# Designing an antibody Fv against a FlgD/Vpr Ig-like domain

The target was a FlgD/Vpr Ig-like domain-containing protein from an unclassified bacterium, possibly just one domain of the full protein. The site spanned several β-strands and adjoining loops, mixing exposed hydrophobic residues with charged ones.

Target sequence: MDVSGLSGVSTPAVRSLDLTLAPNPANPRVVISWNLPQAGHLQTDVFDLAGRRVDRLVDGYREAGPGAVAWNGKDASGRAMSSGVYLVRVESAGLSENRSVTLVR

Starting Fv: VH: DVQLVESGGGLVQPGGSRKLSCAASGFTFSDYYMHWVRQAPEKGLEWVAYISESGKITYYADTVKGRFTISRDNPKNTLFLQMTSLRSEDTAMYYCARGMEGDFIFYGVLAVWGAGTTVTVSS VL: DIQLTQSPASLAVSLGQRVTISCRASESVQLASINLLQWYQQKPGQPPKLLIYAADNLESGVPARFSGSGSGTDFSLNIHPVEEDDIAMYFCQQSYKAPYTFGGGTKLEIK

Here is the predicted structure of the unmutated complex.
Amino acid sequence: MDVSGLSGVSTPAVRSLDLTLAPNPANPRVVISWNLPQAGHLQTDVFDLAGRRVDRLVDGYREAGPGAVAWNGKDASGRAMSSGVYLVRVESAGLSENRSVTLVR
Amino acid sequence: DVQLVESGGGLVQPGGSRKLSCAASGFTFSDYYMHWVRQAPEKGLEWVAYISESGKITYYADTVKGRFTISRDNPKNTLFLQMTSLRSEDTAMYYCARGMEGDFIFYGVLAVWGAGTTVTVSS
Amino acid sequence: DIQLTQSPASLAVSLGQRVTISCRASESVQLASINLLQWYQQKPGQPPKLLIYAADNLESGVPARFSGSGSGTDFSLNIHPVEEDDIAMYFCQQSYKAPYTFGGGTKLEIK
Repeated sequence: MDVSGLSGVSTPAVRSLDLTLAPNPANPRVVISWNLPQAGHLQTDVFDLAGRRVDRLVDGYREAGPGAVAWNGKDASGRAMSSGVYLVRVESAGLSENRSVTLVR
Repeated sequence: DVQLVESGGGLVQPGGSRKLSCAASGFTFSDYYMHWVRQAPEKGLEWVAYISESGKITYYADTVKGRFTISRDNPKNTLFLQMTSLRSEDTAMYYCARGMEGDFIFYGVLAVWGAGTTVTVSS
Repeated sequence: DIQLTQSPASLAVSLGQRVTISCRASESVQLASINLLQWYQQKPGQPPKLLIYAADNLESGVPARFSGSGSGTDFSLNIHPVEEDDIAMYFCQQSYKAPYTFGGGTKLEIK
């Protein structure tokens, strides 16, 4: 811990989920990775370009620290999605991040 | 008819507390993110907070974080805003708002608004 | 936080004219092909009403004389032909990243 001479003070910078998606493009699998700064409820969703949810991949309590989930290019019923651009949203208390991913089949 | 009705506003002293309610009808309340937005007489619109469908995820504007708590009672179709440590700059019309039907990535698009309830903080 | 700057702050036009209101974001509000930028109308004594979502999508029940355009950081609301019912404040709002900030507003009057 380095406080640069400021005793008793530790102020984290801007908190983020450090959201990454790899590989992008997905063929058809992408790993959605985050770093949760504080334990709590987490939601991870995939949407099409019309904004409709394709699948909810995570909806539950998660410990602080790194986490991940894979999307296999399928909707909630297991039906394969067509090639194209999809949107990924990861959300927890006080944090919300969006990314796009290109699905190639 | 989709309708949102706010209540609980009024006059309050600095440092005081007040709980606002928003009664929802005409839609399945538990399917939607809900929002509070406020408008001061000499300022524009300021987004205040949202709460997810289940109530398990919240997000606050920095201006109210730590002082305001958004909550919901899904069985009663009611949204709340508990305000504490009120300041003169919190004086505003408070609106509750609902996202768009059927478009979940657009949950921050405020498609339905109530008529608002006024909170006045003065000494 | 993403700041939205509207211009002009106010204007007065004759009935039937075209109005263009600008909204500039301090950073991109574009996610893939979707621009998460909305326009609201607020008449005196009323709550805001959604006009346009995602830059150029007209909300159901809104007259076709309203339209939106733009991408990334630069957006416009167009009203043509302007009617008396359009006397209002107009606000842009981004929903790309919380806090979901609004522009400062534009007052439209008819002369």

All structures and binding effects described here were predicted by computation, and none was measured at the bench. Numbering runs sequentially along each chain, without an antibody scheme.

In the starting model, CDR-H1 and CDR-H2 covered target His41, Gln43 and Glu91 through Leu95. CDR-H3 lay against target Phe47, Gly51, Leu87 and Arg89, while the light chain reached target Leu49, Leu87, Asn98 and Arg99. Each variant was built from and compared with the parent sequence, meaning the best design up to that point.

## Heavy-chain contacts around target Glu91 and Gly94

Taken as a pair, heavy Thr58→Trp/Phe106→Leu appeared neutral for predicted binding, and the parent sequence was kept. Heavy Thr58, in CDR-H2, made a main-chain hydrogen bond with target Gly94. Tryptophan preserved it, plausibly because the bond needed no side chain, and also rested against target Ala93. In CDR-H3, Phe106 had only grazed target Ala50 and Gly51, and leucine found no lasting contact.

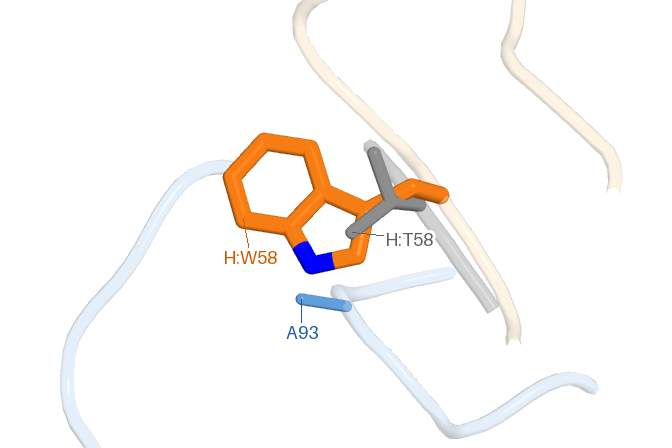
Heavy Thr58→Trp beside target Ala93, with the old side chain in gray, the new one in orange and the target in blue. Only one of the repeated predictions is pictured each time, with dashes for its possible hydrogen bonds; some don't hold up in repeat predictions, and the text doesn't count them.

With heavy Tyr33→Ile/Tyr50→Leu included, the binder was predicted to fall far below the parent sequence. These tyrosines, in CDR-H1 and CDR-H2, had hydrogen-bonded to target Glu91, and Tyr33 also to target Gln43. The variant could not be placed reliably on the target. Aliphatic side chains cannot donate hydrogen bonds to a carboxylate, a likely reason for the loss, though the mutations' effects could not be separated.

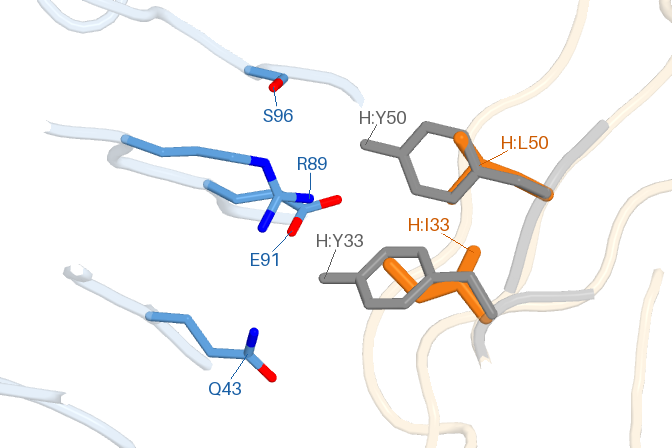
Heavy Tyr33→Ile/Tyr50→Leu overlaid on the parent's pose, with target Gln43, Arg89, Glu91 and Ser96.

When the binder took on heavy Tyr59→Leu/light Tyr96→Thr, the result was a predicted loss of binding. In CDR-H2, Leu59 still lay against target Gly94 and Leu95. In CDR-L3, however, a backbone hydrogen bond to target Asn98 gave way to a glancing contact. Elsewhere, heavy Tyr33 lost its bond to target Gln43, and heavy Glu53 its salt bridge to target Arg56. The smaller side chains may have let the Fv settle differently.

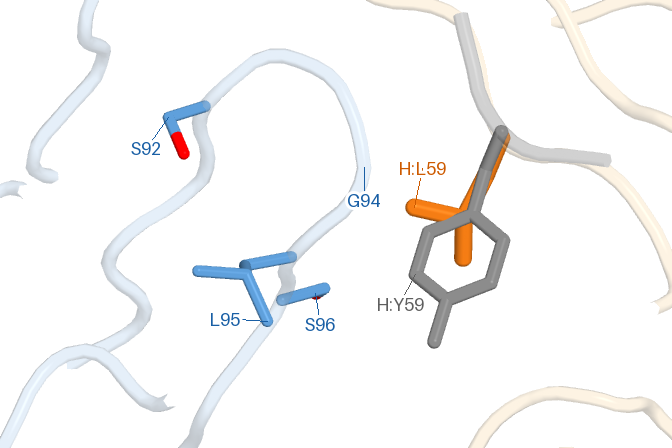
Heavy Tyr59→Leu with target Ser92, Gly94, Leu95 and Ser96.

## The light chain and CDR-H3 around target Leu87

Taken together, light Leu31→Tyr/Tyr96→Leu appeared to strongly disfavor modelled binding. Leu31, in CDR-L1, had nestled against target Leu87, Asn98 and Arg99, and light Tyr96 had supplied the backbone bond to that same asparagine. No dependable binding geometry emerged. A tyrosine ring may have been too bulky at light position 31, but either mutation could have been responsible.

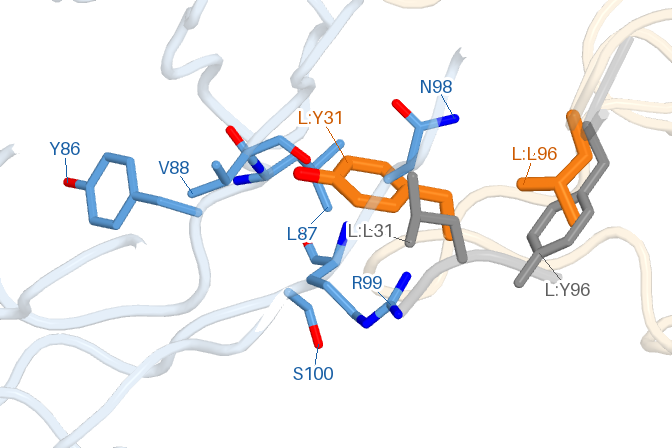
Light Leu31→Tyr/Tyr96→Leu overlaid on the parent's pose, near target Leu87, Asn98, Arg99 and Ser100.

Carrying heavy Gly102→Asp/light Leu31→Ala, the binder was expected to underperform the parent sequence. In CDR-H3, Asp102 gained a backbone hydrogen bond to target Arg53, where glycine had made no consistent contact. Light Ala31 still touched target Leu87 and Asn98 but no longer reached Arg99, and heavy Thr58 lost its main-chain bond to target Gly94. Reduced packing probably outweighed the new bond.

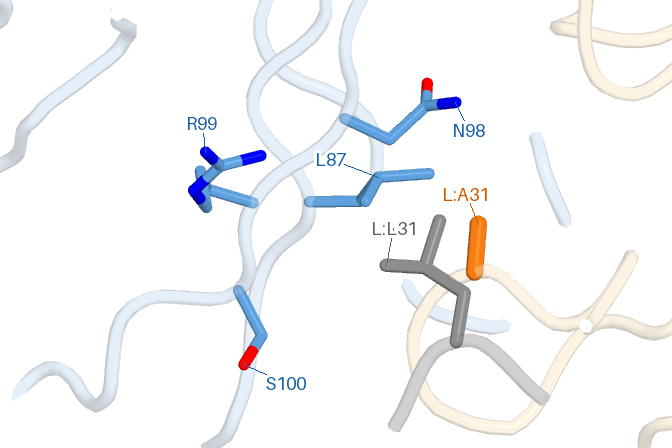
Light Leu31→Ala with target Leu87, Asn98, Arg99 and Ser100.

Giving the binder heavy Ile105→Glu resulted in a large predicted loss of binding. This CDR-H3 isoleucine had sat against target Phe47, Gly51 and Leu87, with its backbone hydrogen-bonded to that of the glycine. With glutamate, the Fv's placement became uncertain. Burying a carboxylate on a nonpolar patch strips away its water with little in return, which likely explained the loss.

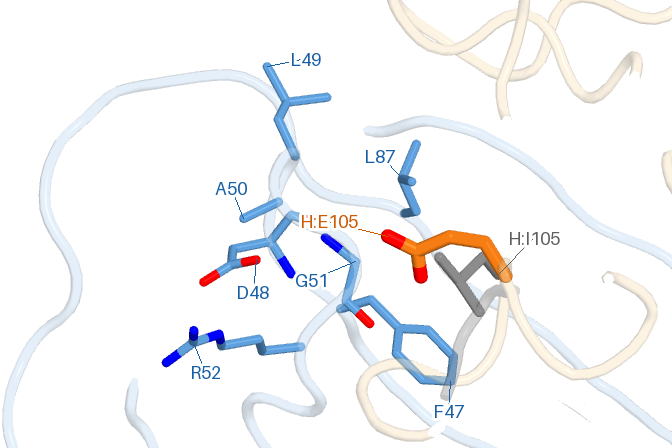
Heavy Ile105→Glu overlaid on the parent's pose, with target Phe47 through Arg52 and Leu87.

Taken on its own, light Leu31→Glu appeared to disfavor predicted binding. Glutamate kept leucine's contacts with target Leu87, Asn98 and Arg99 and added a hydrogen bond to the backbone of target Ser100. Those contacts did not explain the decline, though a charge beside target Leu87 may have cost more than the bond repaid.

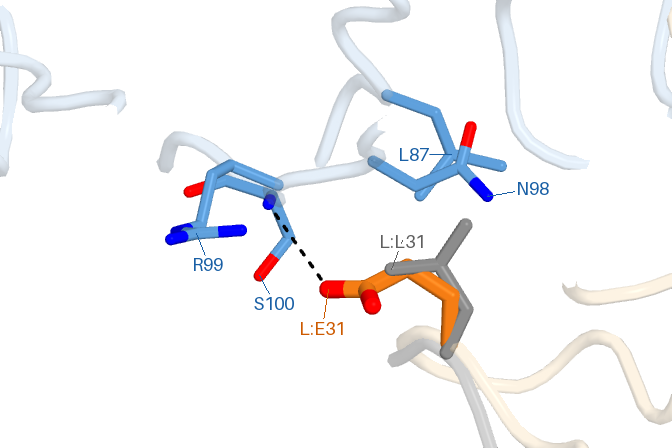
Light Leu31→Glu with target Leu87, Asn98, Arg99 and Ser100.

With heavy Tyr59→Phe/Tyr107→Phe in place, the binder was predicted to track the parent sequence closely, so the parent stayed. Heavy Phe59 still covered target Gly94 and Leu95. Phe107, in CDR-H3, remained against target Arg89 but gave up the hydrogen bond to it, and the salt bridge from heavy Glu53 to target Arg56 also disappeared. Neither hydroxyl seemed essential.

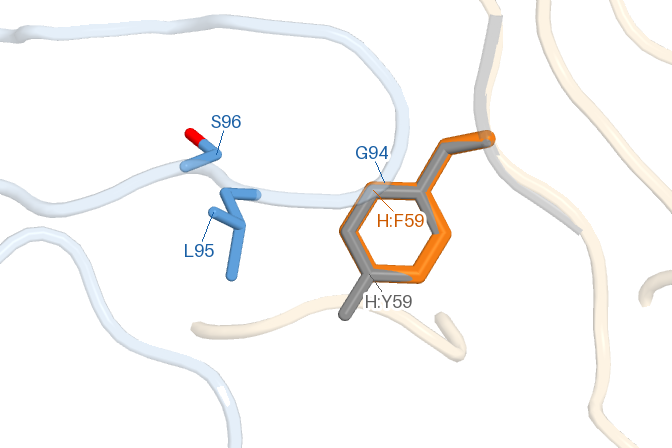
Heavy Tyr59→Phe with target Gly94, Leu95 and Ser96.

When the binder took on light Leu31→Ala alone, the computed result was a large loss of binding. Alanine again fell short of target Arg99. Farther away, heavy Tyr59 lost contact with target Leu95, and heavy Glu53 lost its bridge to target Arg56. Leucine's bulk thus seemed to help seat the Fv. The milder loss alongside heavy Gly102→Asp suggested that the aspartate had partly compensated.

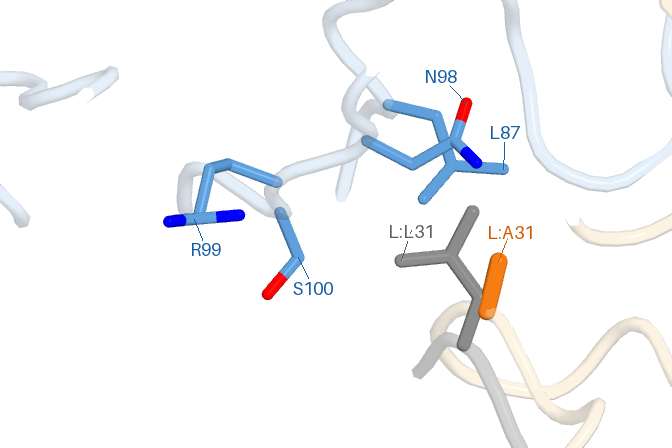
Light Leu31→Ala beside target Leu87 and Asn98 through Ser100.

Taken on its own, light Ile34→Met appeared to favor predicted binding, and this variant became the parent sequence. In CDR-L1, isoleucine had leaned on target Leu49, whereas methionine met target Leu87. Its longer, unbranched side chain probably filled out the hydrophobic cluster that light Leu31 and heavy Ile105 already formed there.

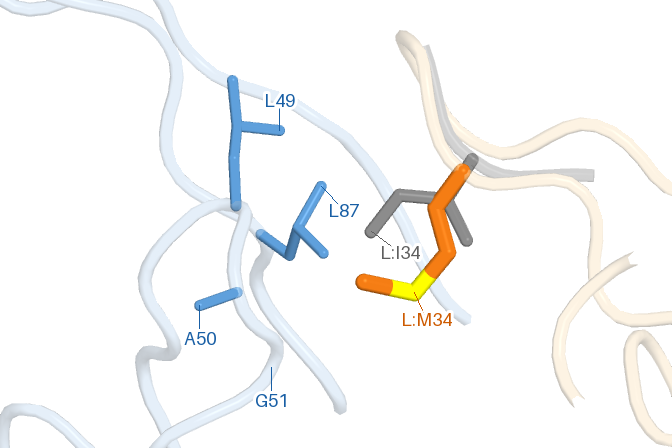
Light Ile34→Met with target Leu49, Ala50, Gly51 and Leu87.

## CDR-H2 and CDR-H3 near target His41 and the arginines

With heavy Lys56→Tyr/Tyr107→Thr included, the binder was predicted to outbind the parent sequence, and both mutations were carried forward. In CDR-H2, Tyr56 contacted target His41 as lysine had, perhaps offering the imidazole a better, flatter surface. In the model of the new parent, heavy Tyr107 had lain against target Phe47 and Arg89 and hydrogen-bonded to target Arg53. The smaller threonine bonded to target Arg89 instead. Neither mutation was tested alone, so the gain belonged to the pair.

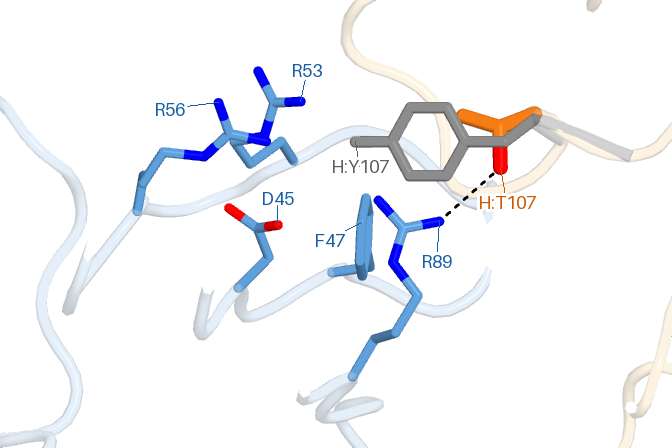
Heavy Tyr107→Thr with target Asp45, Phe47, Arg53, Arg56 and Arg89.

Adding heavy Tyr50→His/Asp103→Gln resulted in a predicted loss of binding. Heavy His50 only brushed target Glu91, apparently too short to reproduce tyrosine's hydrogen bond. In CDR-H3, Gln103 kept the main-chain bond with target Arg53 but lost aspartate's packing there and its salt bridge to target Arg52. Either loss could have mattered.

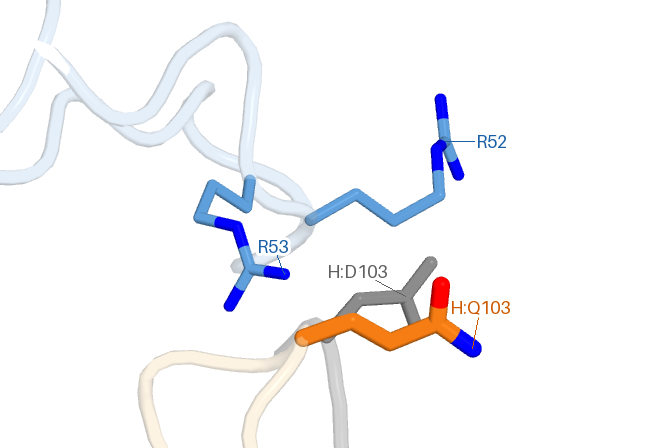
Heavy Asp103→Gln with target Arg52 and Arg53.

In combination, heavy Tyr50→Ile/Phe104→Val appeared to strongly disfavor computed binding. Heavy Ile50 lost the bond to target Glu91 and made no stable contact in its place. Val104, in CDR-H3, still touched target Gly51 and Arg52 as phenylalanine had. The contacts pointed toward the missing tyrosine, although valine's smaller surface may have contributed.

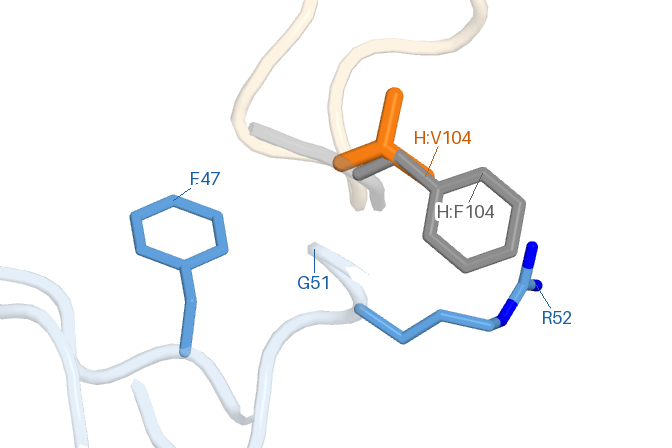
Heavy Phe104→Val with target Phe47, Gly51 and Arg52.

As long as it carried heavy Phe104→Gly/Ile105→Arg, the binder was expected to trail the parent sequence by a wide margin. These neighbors had together covered target Phe47, Gly51, Arg52 and Leu87, and the variant yielded no trustworthy complex. Glycine may have loosened the loop, while arginine would have brought positive charge to a hydrophobic patch already flanked by target arginines.

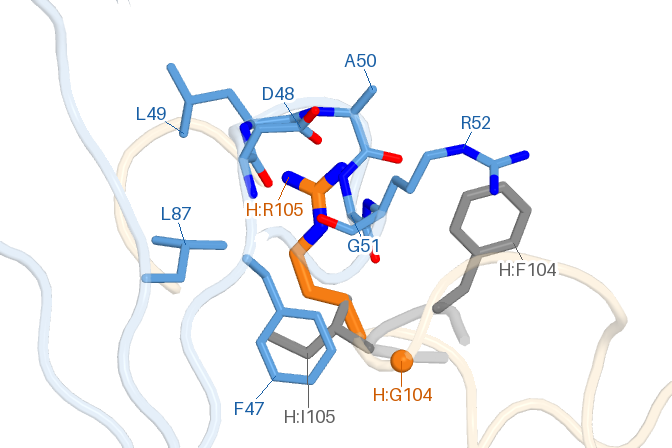
Heavy Phe104→Gly/Ile105→Arg overlaid on the parent's pose, with target Phe47 through Arg52 and Leu87.

By itself, heavy Tyr56→Trp produced essentially no change in predicted binding, and tyrosine was retained. Tryptophan rested on target His41 just as tyrosine had, suggesting that the position had room for a larger ring but gained little from it.

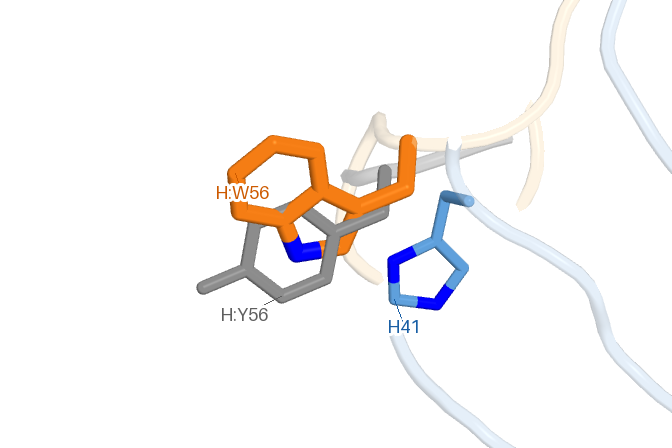
Heavy Tyr56→Trp with target His41.

## The whole interface

The best design combined light Ile34→Met with heavy Lys56→Tyr/Tyr107→Thr and was predicted to bind better than the starting Fv.

Final Fv: VH: DVQLVESGGGLVQPGGSRKLSCAASGFTFSDYYMHWVRQAPEKGLEWVAYISESGYITYYADTVKGRFTISRDNPKNTLFLQMTSLRSEDTAMYYCARGMEGDFIFTGVLAVWGAGTTVTVSS VL: DIQLTQSPASLAVSLGQRVTISCRASESVQLASMNLLQWYQQKPGQPPKLLIYAADNLESGVPARFSGSGSGTDFSLNIHPVEEDDIAMYFCQQSYKAPYTFGGGTKLEIK

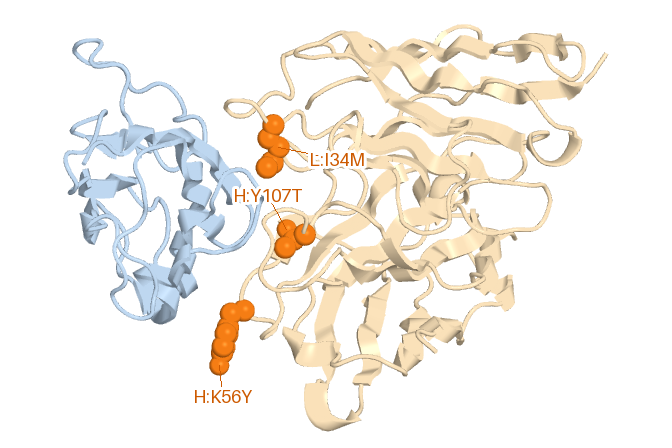
The whole final complex, with the target in pale blue, the binder in pale orange and the side chains changed from the start as orange spheres.

The predictions favored hydrophobic coverage of the patch around target Leu87 and Phe47, supplied by heavy Ile105, light Leu31 and light Met34. They also favored tyrosines at heavy positions 33 and 50 to hydrogen-bond with target Glu91. Heavy Asp103 and Phe104 beside target Arg52, and light Tyr96 beside target Asn98, seemed worth keeping, although the evidence for these residues and the heavy tyrosines came from paired mutations.

There was more freedom elsewhere in the heavy chain. Position 56 accepted tyrosine or tryptophan, position 59 tyrosine or phenylalanine, and positions 58 and 106 tolerated a joint change. Position 107 needed no ring when threonine accompanied heavy Tyr56.

The predictions argued against charge at heavy position 105, a very small or acidic residue at light position 31, and replacing the tyrosines facing target Glu91. Above all, they favored a well-filled hydrophobic patch with the neighboring polar anchors intact.